# Designing a nanobody against a release factor methyltransferase

The target is the peptide chain release factor N(5)-glutamine methyltransferase of Buchnera aphidicola, possibly just one domain of it.

Target sequence: MLNRRILCEPIAYLIKKKEFWSLPLTVSPFTFIPRPETEILIEIIQSMFNNNSKFQILDLGTGSGAVALSLASILPNSYIIGVDNSHEAIKIAKINAEKLLIKNVFFKFSNWFSSLKNISFNIIVSNPPYIDVEDFQNLESDIFFEPYSALVSSEKGYFDIKNIIQNSQKHLLNEGWLLIEHGSTQKKFINEFMKFNNFKNVHSYKDYQGFYRVTIGQKK

Starting nanobody (VHH): QVQLVESGGGLVQAGGSLRLSCAASGFTYRKVVMRWYRQAPGKEREWVAAIRLLGGSTYYADSVKGRFTISRDNAKNTVYLQMNSLKPEDTAVYYCNVYTFEEPVSDEDYWGQGTQVTVSA

Backbone model:
Amino acid sequence: MLNRRILCEPIAYLIKKKEFWSLPLTVSPFTFIPRPETEILIEIIQSMFNNNSKFQILDLGTGSGAVALSLASILPNSYIIGVDNSHEAIKIAKINAEKLLIKNVFFKFSNWFSSLKNISFNIIVSNPPYIDVEDFQNLESDIFFEPYSALVSSEKGYFDIKNIIQNSQKHLLNEGWLLIEHGSTQKKFINEFMKFNNFKNVHSYKDYQGFYRVTIGQKK
Amino acid sequence: QVQLVESGGGLVQAGGSLRLSCAASGFTYRKVVMRWYRQAPGKEREWVAAIRLLGGSTYYADSVKGRFTISRDNAKNTVYLQMNSLKPEDTAVYYCNVYTFEEPVSDEDYWGQGTQVTVSA
Repeated sequence: MLNRRILCEPIAYLIKKKEFWSLPLTVSPFTFIPRPETEILIEIIQSMFNNNSKFQILDLGTGSGAVALSLASILPNSYIIGVDNSHEAIKIAKINAEKLLIKNVFFKFSNWFSSLKNISFNIIVSNPPYIDVEDFQNLESDIFFEPYSALVSSEKGYFDIKNIIQNSQKHLLNEGWLLIEHGSTQKKFINEFMKFNNFKNVHSYKDYQGFYRVTIGQKK
Repeated sequence: QVQLVESGGGLVQAGGSLRLSCAASGFTYRKVVMRWYRQAPGKEREWVAAIRLLGGSTYYADSVKGRFTISRDNAKNTVYLQMNSLKPEDTAVYYCNVYTFEEPVSDEDYWGQGTQVTVSA
């Protein structure tokens, strides 16, 4: 364990655990390690809606299930579907749901919306890959132990974000919300792209350090 | 009207300690995150520490980690910054910030006026 830490392997992978929204989560090298900044997605939803709400919610790119399980815990009358294109991530997410005794969640394999034909949601959330390929090589060494596909997106970090924004409209119920985590410099583009794709009430929120981190939009 | 008033600044020798306070008044919004920032002369304002309202999670800039401690007293609507092992590089005006989510969809930053901290060699 010490030798792996000297090689800069993340502590969360050494102990196979990470806390997110006070939930103890199992993690592995096949899953992105949940970040404190991502908790902003949970805080926004908690501030917008009554805890008794009966929503159908989609978590796109669920990884270890961190966001989906947190939403399930704060919205016990809602139903959360978490999807990921990694079978290993889905396995870890299911283990976490069982260990936490969270029942109002379902995890399945999907490449974004590919397995969700004719299913619509009140809320879609995502923490997608958004790192530019050119910026990736300048990151700290322990991030290289995490899955590349969970971190990096083509088109200067925008490919996956664009895909999600464009395709969420047909998977949202009327007046439904899309919430996306992104990099601090991506706010302006994402705001404009949501508006171009017929979202209203578009707004961006800051993280604990004051950097823009999440943008939301409402289906017209 | 929301007001944030910082206090506890002053002149201290390197290696010394200070405790800053940020008292909130006129506050009508649900608090999400309370933060400290600092600004040295001729530099941009930089984030120092944050404390989440729910759960009490704390976050620190690398330059102060292990030396500074953020805490709160919810009964008094007050946030504290305990600054130990102070260095001349910590010399700055220290600002309190409250970041809140407003309903239905918005956010707000509220800033104090700042308190001067000067660390002599």

Residues are numbered sequentially along each chain, not by an antibody scheme. All structures and binding effects described here are computed, and none has been measured.

The site combines a helical stretch of the target, from Pro36 to Met48, with a strand and loop running from His203 to Gln209. The helical part offers acidic Glu39 and Glu43 beside nonpolar Ile40 and Ile44. The strand and loop offer aromatic rings, the positive charge of Lys206 and accessible backbone groups. The starting binder meets this surface with all three CDR loops and part of its framework.

Each trial is compared with the baseline, the best design so far.

## Trial 1: Asp107Glu

With Asp107Glu, the modelled interface deteriorates. In the binder's CDR3, Asp107 hydrogen-bonds to target His203 and rests against Tyr205. Glutamate lies against both residues but loses the hydrogen bond. Since the charge is unchanged, the extra methylene probably carries the carboxylate out of position. The starting design remains the baseline.

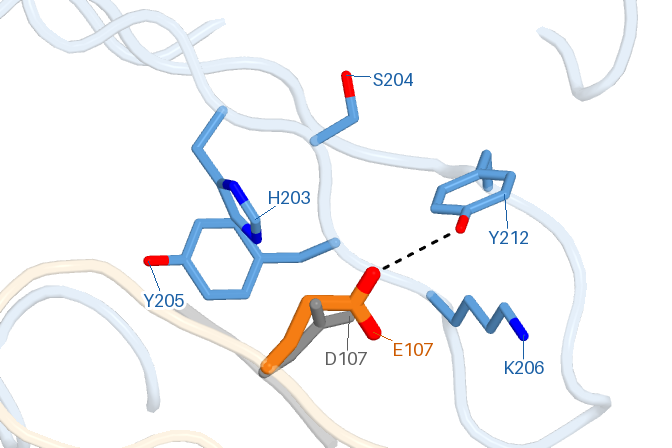
Asp107Glu near target His203, Tyr205 and Lys206, with the old side chain gray, the new one orange and target residues blue. In every panel, a dashed line is a polar contact in that particular model; the text counts only contacts that most of the models share.

## Trial 2: Leu53Pro

Leu53Pro is predicted to improve binding. Leu53, in CDR2, has no lasting contact with the target, whereas proline sits against target Glu43. In CDR3, Phe101 gains target Ile40 and leaves Ser47, while Val105 loses Trp177 and Ile216. Proline restricts the backbone, so it may hold CDR2 in a shape that suits the helix. The replacement is carried forward.

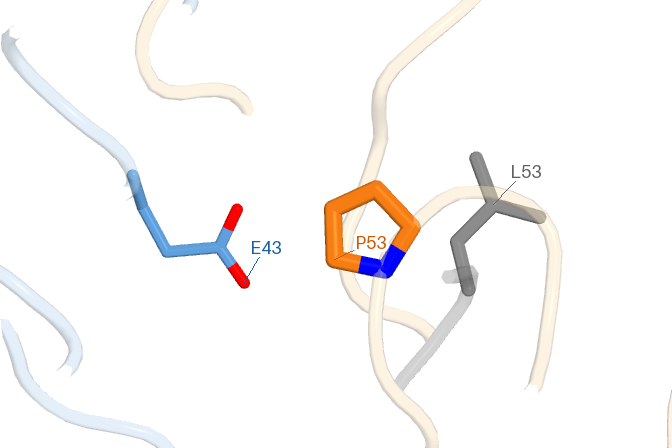
Leu53Pro beside target Glu43.

## Trial 3: Pro104Leu + Asp109Asn

Pro104Leu + Asp109Asn ranks far worse. Both positions lie in CDR3. Pro104 only grazes target His203, and leucine adds no more than glancing contact with Trp177 and Tyr205. Asp109 forms a salt bridge with target Lys206, which neutral asparagine hardly reaches. Losing the charge pair is a plausible cause, although removing proline may also loosen the loop. Neither replacement is kept.

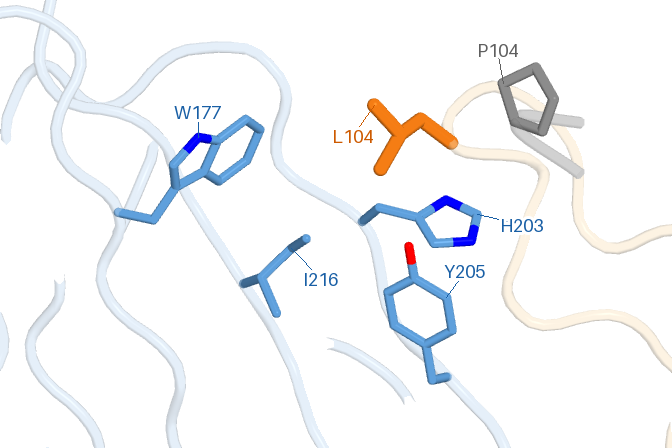
Pro104Leu near target Trp177, His203, Tyr205 and Ile216.

## Trial 4: Met34Glu + Gly55Ser

The modelled interaction gets stronger with Met34Glu + Gly55Ser. Neither position 34 in CDR1 nor position 55 in CDR2 holds a contact with the target, before or after, but the binder shifts its pose. Binder Arg30 gains a salt bridge to target Glu43, and Val32 settles against the same residue as Pro53 leaves it. Framework Trp47 trades its hydrogen bond to the backbone of target Tyr208 for side-chain packing.

The benefit appears indirect, and cannot be assigned to either replacement. Both enter the baseline.

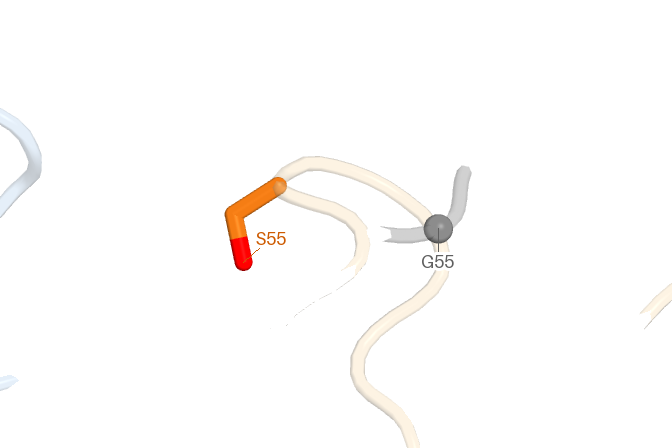
Gly55Ser, with the old binder laid onto the new pose and no target residue close enough to be drawn.

## Trial 5: Phe101Ser

Phe101Ser is predicted to impair binding severely. The ring of Phe101, in CDR3, lies among target Glu43, Ile44, Ser47 and Tyr205, spanning helix and strand. With serine, the binder can no longer be placed reliably. A small polar side chain cannot cover this surface, which suggests that the ring is an anchor. Phenylalanine stays.

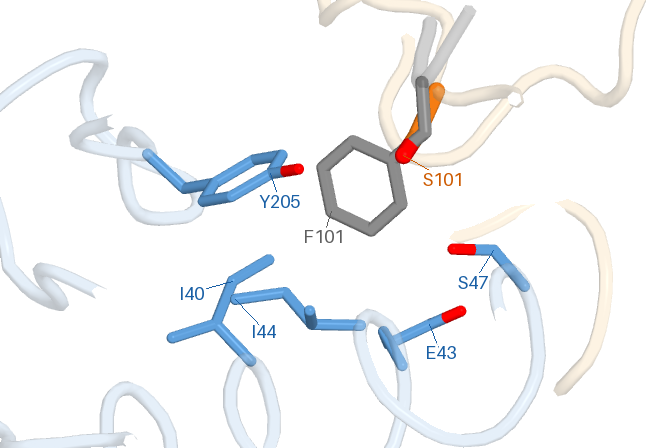
Phe101Ser, laid onto the earlier design's pose, among target Ile40, Glu43, Ile44, Ser47 and Tyr205.

## Trial 6: Tyr59Asp + Phe101Tyr

Under Tyr59Asp + Phe101Tyr, the modelled interface deteriorates sharply. Tyr59, in CDR2, lies against target Pro36 and Tyr208, while aspartate merely brushes Gln209. Tyr101 keeps the contacts of phenylalanine. Elsewhere, binder Arg30 and Val32 lose target Glu43, and Trp47 stops packing against Tyr208, although Arg52 now does so.

The lost ring at position 59 is the more visible explanation, but burying a hydroxyl at position 101 could also be costly. The baseline is unchanged.

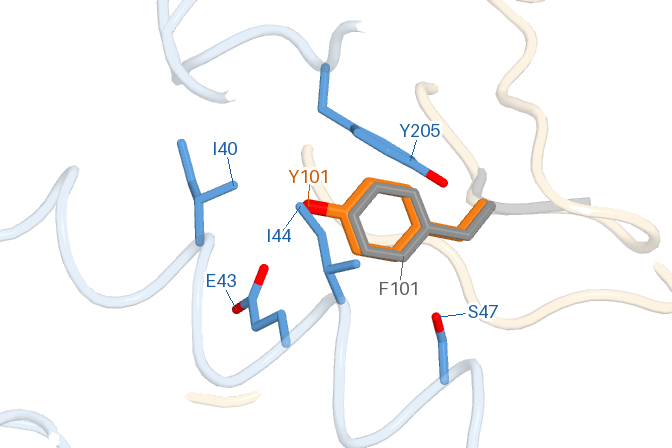
Phe101Tyr among target Ile40, Glu43, Ile44, Ser47 and Tyr205.

## Trial 7: Arg30Tyr + Tyr99Met

Arg30Tyr + Tyr99Met is predicted to diminish binding greatly. In the baseline, Arg30 of CDR1 pairs with target Glu43, while Tyr99 of CDR3 lies along target Lys206 and hydrogen-bonds to its backbone. The variant has no dependable pose. Tyrosine lacks arginine's charge and methionine lacks tyrosine's hydroxyl, so either could be responsible. Both are discarded.

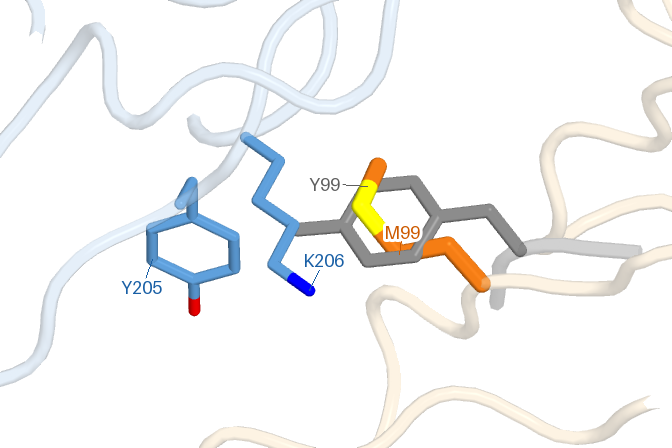
Tyr99Met near target Tyr205 and Lys206.

## Trial 8: Tyr99Trp + Val105Ser

The pair Tyr99Trp + Val105Ser ranks far worse. Again the binder's placement becomes uncertain. Tryptophan is aromatic, but its larger size and differently placed donor may not reproduce the bond from Tyr99 to the target's Lys206 backbone. Serine removes the nonpolar branch with which Val105, in CDR3, covers target Trp177, His203 and Ile216. The effects cannot be separated, and the baseline stands.

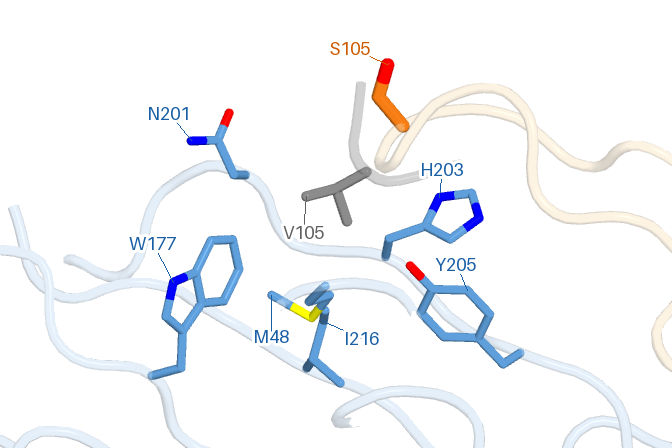
Val105Ser, laid onto the earlier design's pose, near target Trp177, His203 and Ile216.

## Trial 9: Ser106Asp

Ser106Asp leaves predicted binding about the same. Serine and aspartate at this CDR3 position both just skim target His203 and Tyr205. The side chain seems peripheral enough to accept a charge without gain or penalty. The baseline keeps serine.

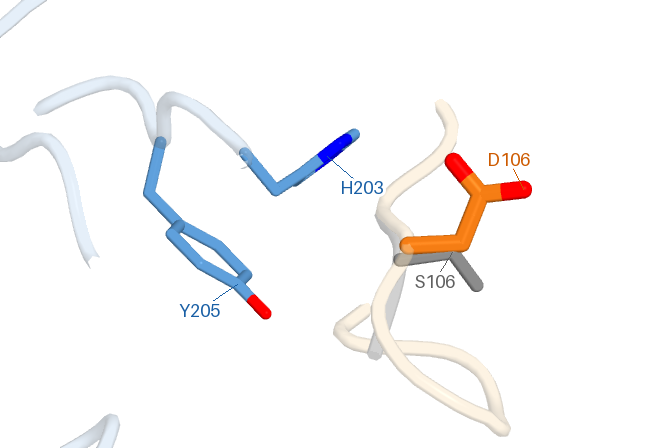
Ser106Asp near target His203 and Tyr205.

## Trial 10: Val33Leu + Glu102Pro

Val33Leu + Glu102Pro is predicted to boost binding. In CDR1, leucine lies against target Tyr208 as valine does, with a longer nonpolar reach. Position 102, in CDR3, makes no persistent contact as either residue. Binder Trp47 regains its hydrogen bond to the Tyr208 backbone and Leu54 meets target Gln46, while Ala50 eases away from Tyr208.

Leucine may fit the ring better, and proline may steady the loop beside Phe101, but neither is tested alone. Both join the baseline.

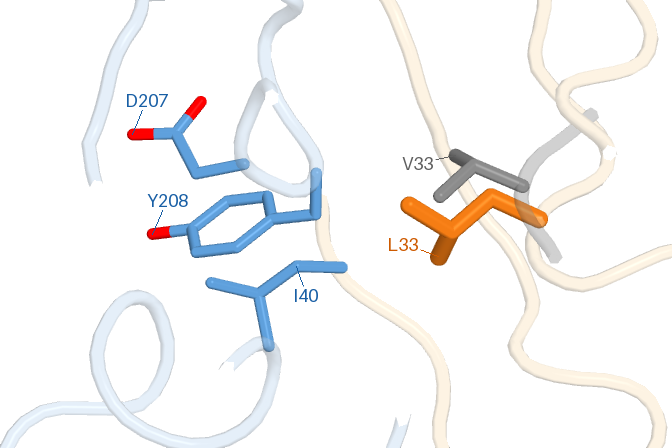
Val33Leu near target Ile40, Asp207 and Tyr208.

## Trial 11: Leu54Ala + Tyr99Leu

With Leu54Ala + Tyr99Leu, the modelled interaction gets much weaker. Leu54, in CDR2, touches target Trp21 and Gln46, and alanine retains only Trp21. Leu99 loses hold of target Lys206 entirely. Binder Arg35 also gives up its bond to the Asp207 backbone and its packing against Tyr208, and Tyr37 loses its bond to the Gln209 backbone.

New contacts from binder Arg30 to target Ser47, and from Ser55 to Trp21 and Ser22, do not compensate. The grip on the target's strand and loop appears to loosen, and neither replacement is retained.

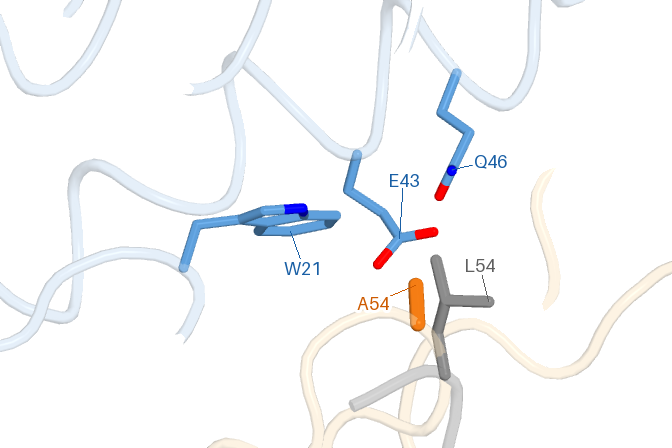
Leu54Ala near target Trp21, Glu43 and Gln46.

## Trial 12: Ala50Leu + Tyr99Gln

Ala50Leu + Tyr99Gln is predicted to impair binding heavily. No trustworthy pose emerges. Ala50, in CDR2, sits at the fringe of target Tyr208, where leucine might crowd the ring. Glutamine can donate a hydrogen bond, but it is shorter and more flexible than Tyr99 and may miss the target's Lys206 backbone. The baseline carries on without them.

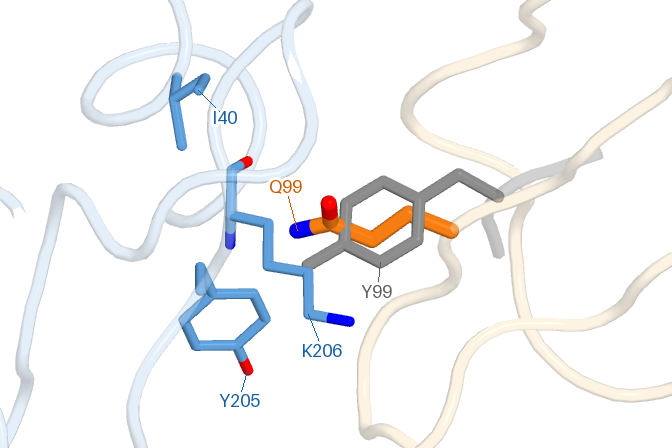
Tyr99Gln near target Ile40, Tyr205 and Lys206.

## Trial 13: Tyr99Ser

Tyr99Ser on its own ranks far worse. Serine keeps a hydroxyl but loses both the packing and the backbone bond to target Lys206. Binder Arg35 stops packing against Tyr208, and Arg52 loses Trp21 and its salt bridge to Glu43. Fresh contacts from binder Arg30, Leu33 and Ala50 to target Ser47, Asp207 and Tyr208, respectively, do not offset this.

This trial isolates position 99 and agrees with the paired trials containing methionine, tryptophan, leucine or glutamine there. The site probably needs a hydroxyl held at the reach of tyrosine's ring. Tyr99 stays.

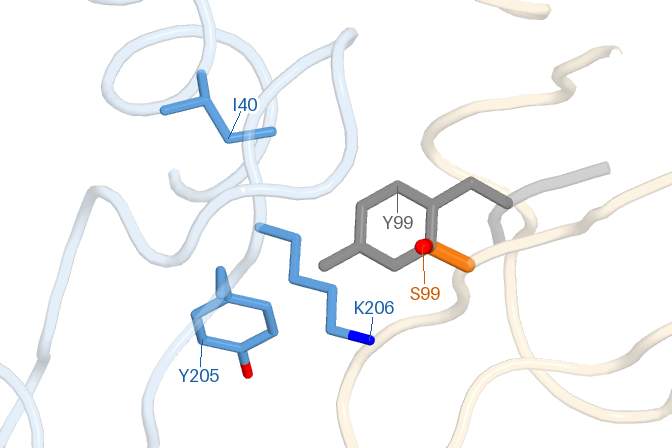
Tyr99Ser near target Ile40, Tyr205 and Lys206.

## Trial 14: Arg30Ser + Val105Ser

The modelled interface deteriorates with Arg30Ser + Val105Ser. Ser30 gives up the salt bridge to target Glu43, and binder Leu54 loses Gln46. Val105, which now lies against target Trp177, Asn201 and His203, becomes a serine that leaves Trp177 but still touches Asn201. It hydrogen-bonds to the Asn201 backbone and, through its own backbone, to His203 and Tyr205.

The new bonds apparently do not repay the lost charge pair and nonpolar cover, though the share of each is unknown. Both replacements are dropped.

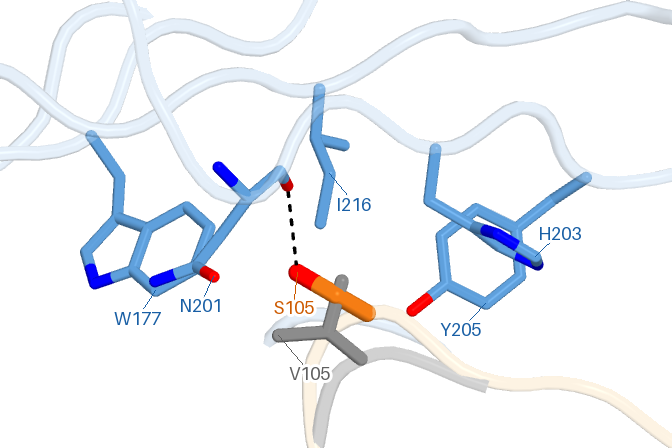
Val105Ser near target Trp177, Asn201, His203 and Tyr205.

## Trial 15: Arg35Phe + Arg52Pro

Arg35Phe + Arg52Pro is predicted to diminish binding drastically. In CDR1, Arg35 hydrogen-bonds to the backbone of target Asp207 and Tyr208 and lies against the latter. In CDR2, Arg52 forms salt bridges with target Glu39 and Glu43 and touches Trp21. Neither new side chain offers a charge or hydrogen-bond donor, which may explain why the variant finds no reliable pose. Both arginines stay, though their separate contributions are untested.

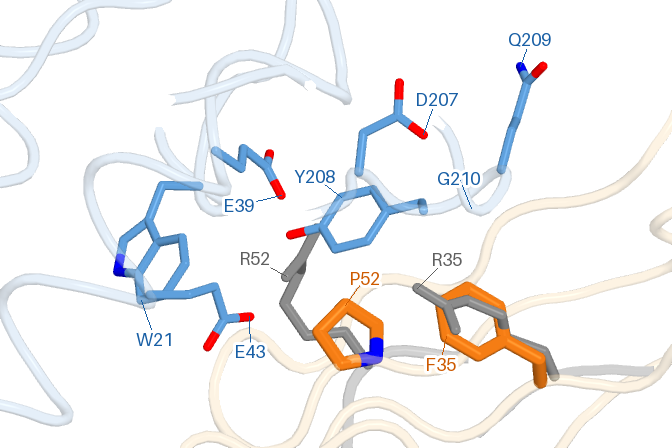
Arg35Phe + Arg52Pro near target Trp21, Glu39, Glu43, Asp207 and Tyr208.

## The final design

The best design is the baseline from trial 10, carrying Val33Leu + Met34Glu + Leu53Pro + Gly55Ser + Glu102Pro. It ranks far better than the start, and its interface is predicted with confidence.

Final sequence: QVQLVESGGGLVQAGGSLRLSCAASGFTYRKVLERWYRQAPGKEREWVAAIRPLSGSTYYADSVKGRFTISRDNAKNTVYLQMNSLKPEDTAVYYCNVYTFPEPVSDEDYWGQGTQVTVSA

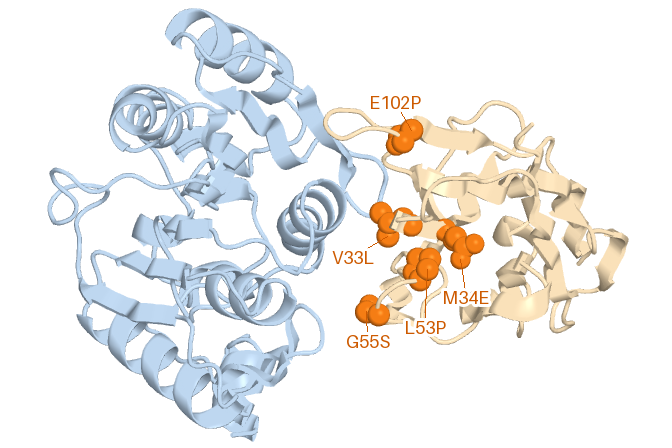
The final complex, with the target pale blue, the binder pale orange and side chains that differ from the start as orange spheres.

## What the target wants from a binder

The predictions most clearly favor binder Phe101 across the target's Ile44 and Tyr205 surface, and Tyr99 reaching the backbone of target Lys206. At position 107, they prefer short aspartate for bonding to target His203.

Contacts and paired trials suggest the rest. Binder Arg30 and Arg52 complement the acidic helix, and Asp109 pairs with target Lys206. Binder Arg35, Tyr37 and Trp47 bond to the backbone of the target's Asp207–Gln209 loop, while Leu33 and Tyr59 flank its Tyr208. Nonpolar Leu54 and Val105 cover target Trp21 and Trp177, respectively.

The predictions argue against shrinking the aromatic anchors, lengthening Asp107 or removing paired charges. They favor changes around the established contacts, such as proline at position 53, that seem to adjust loop shape and pose while leaving the anchors intact.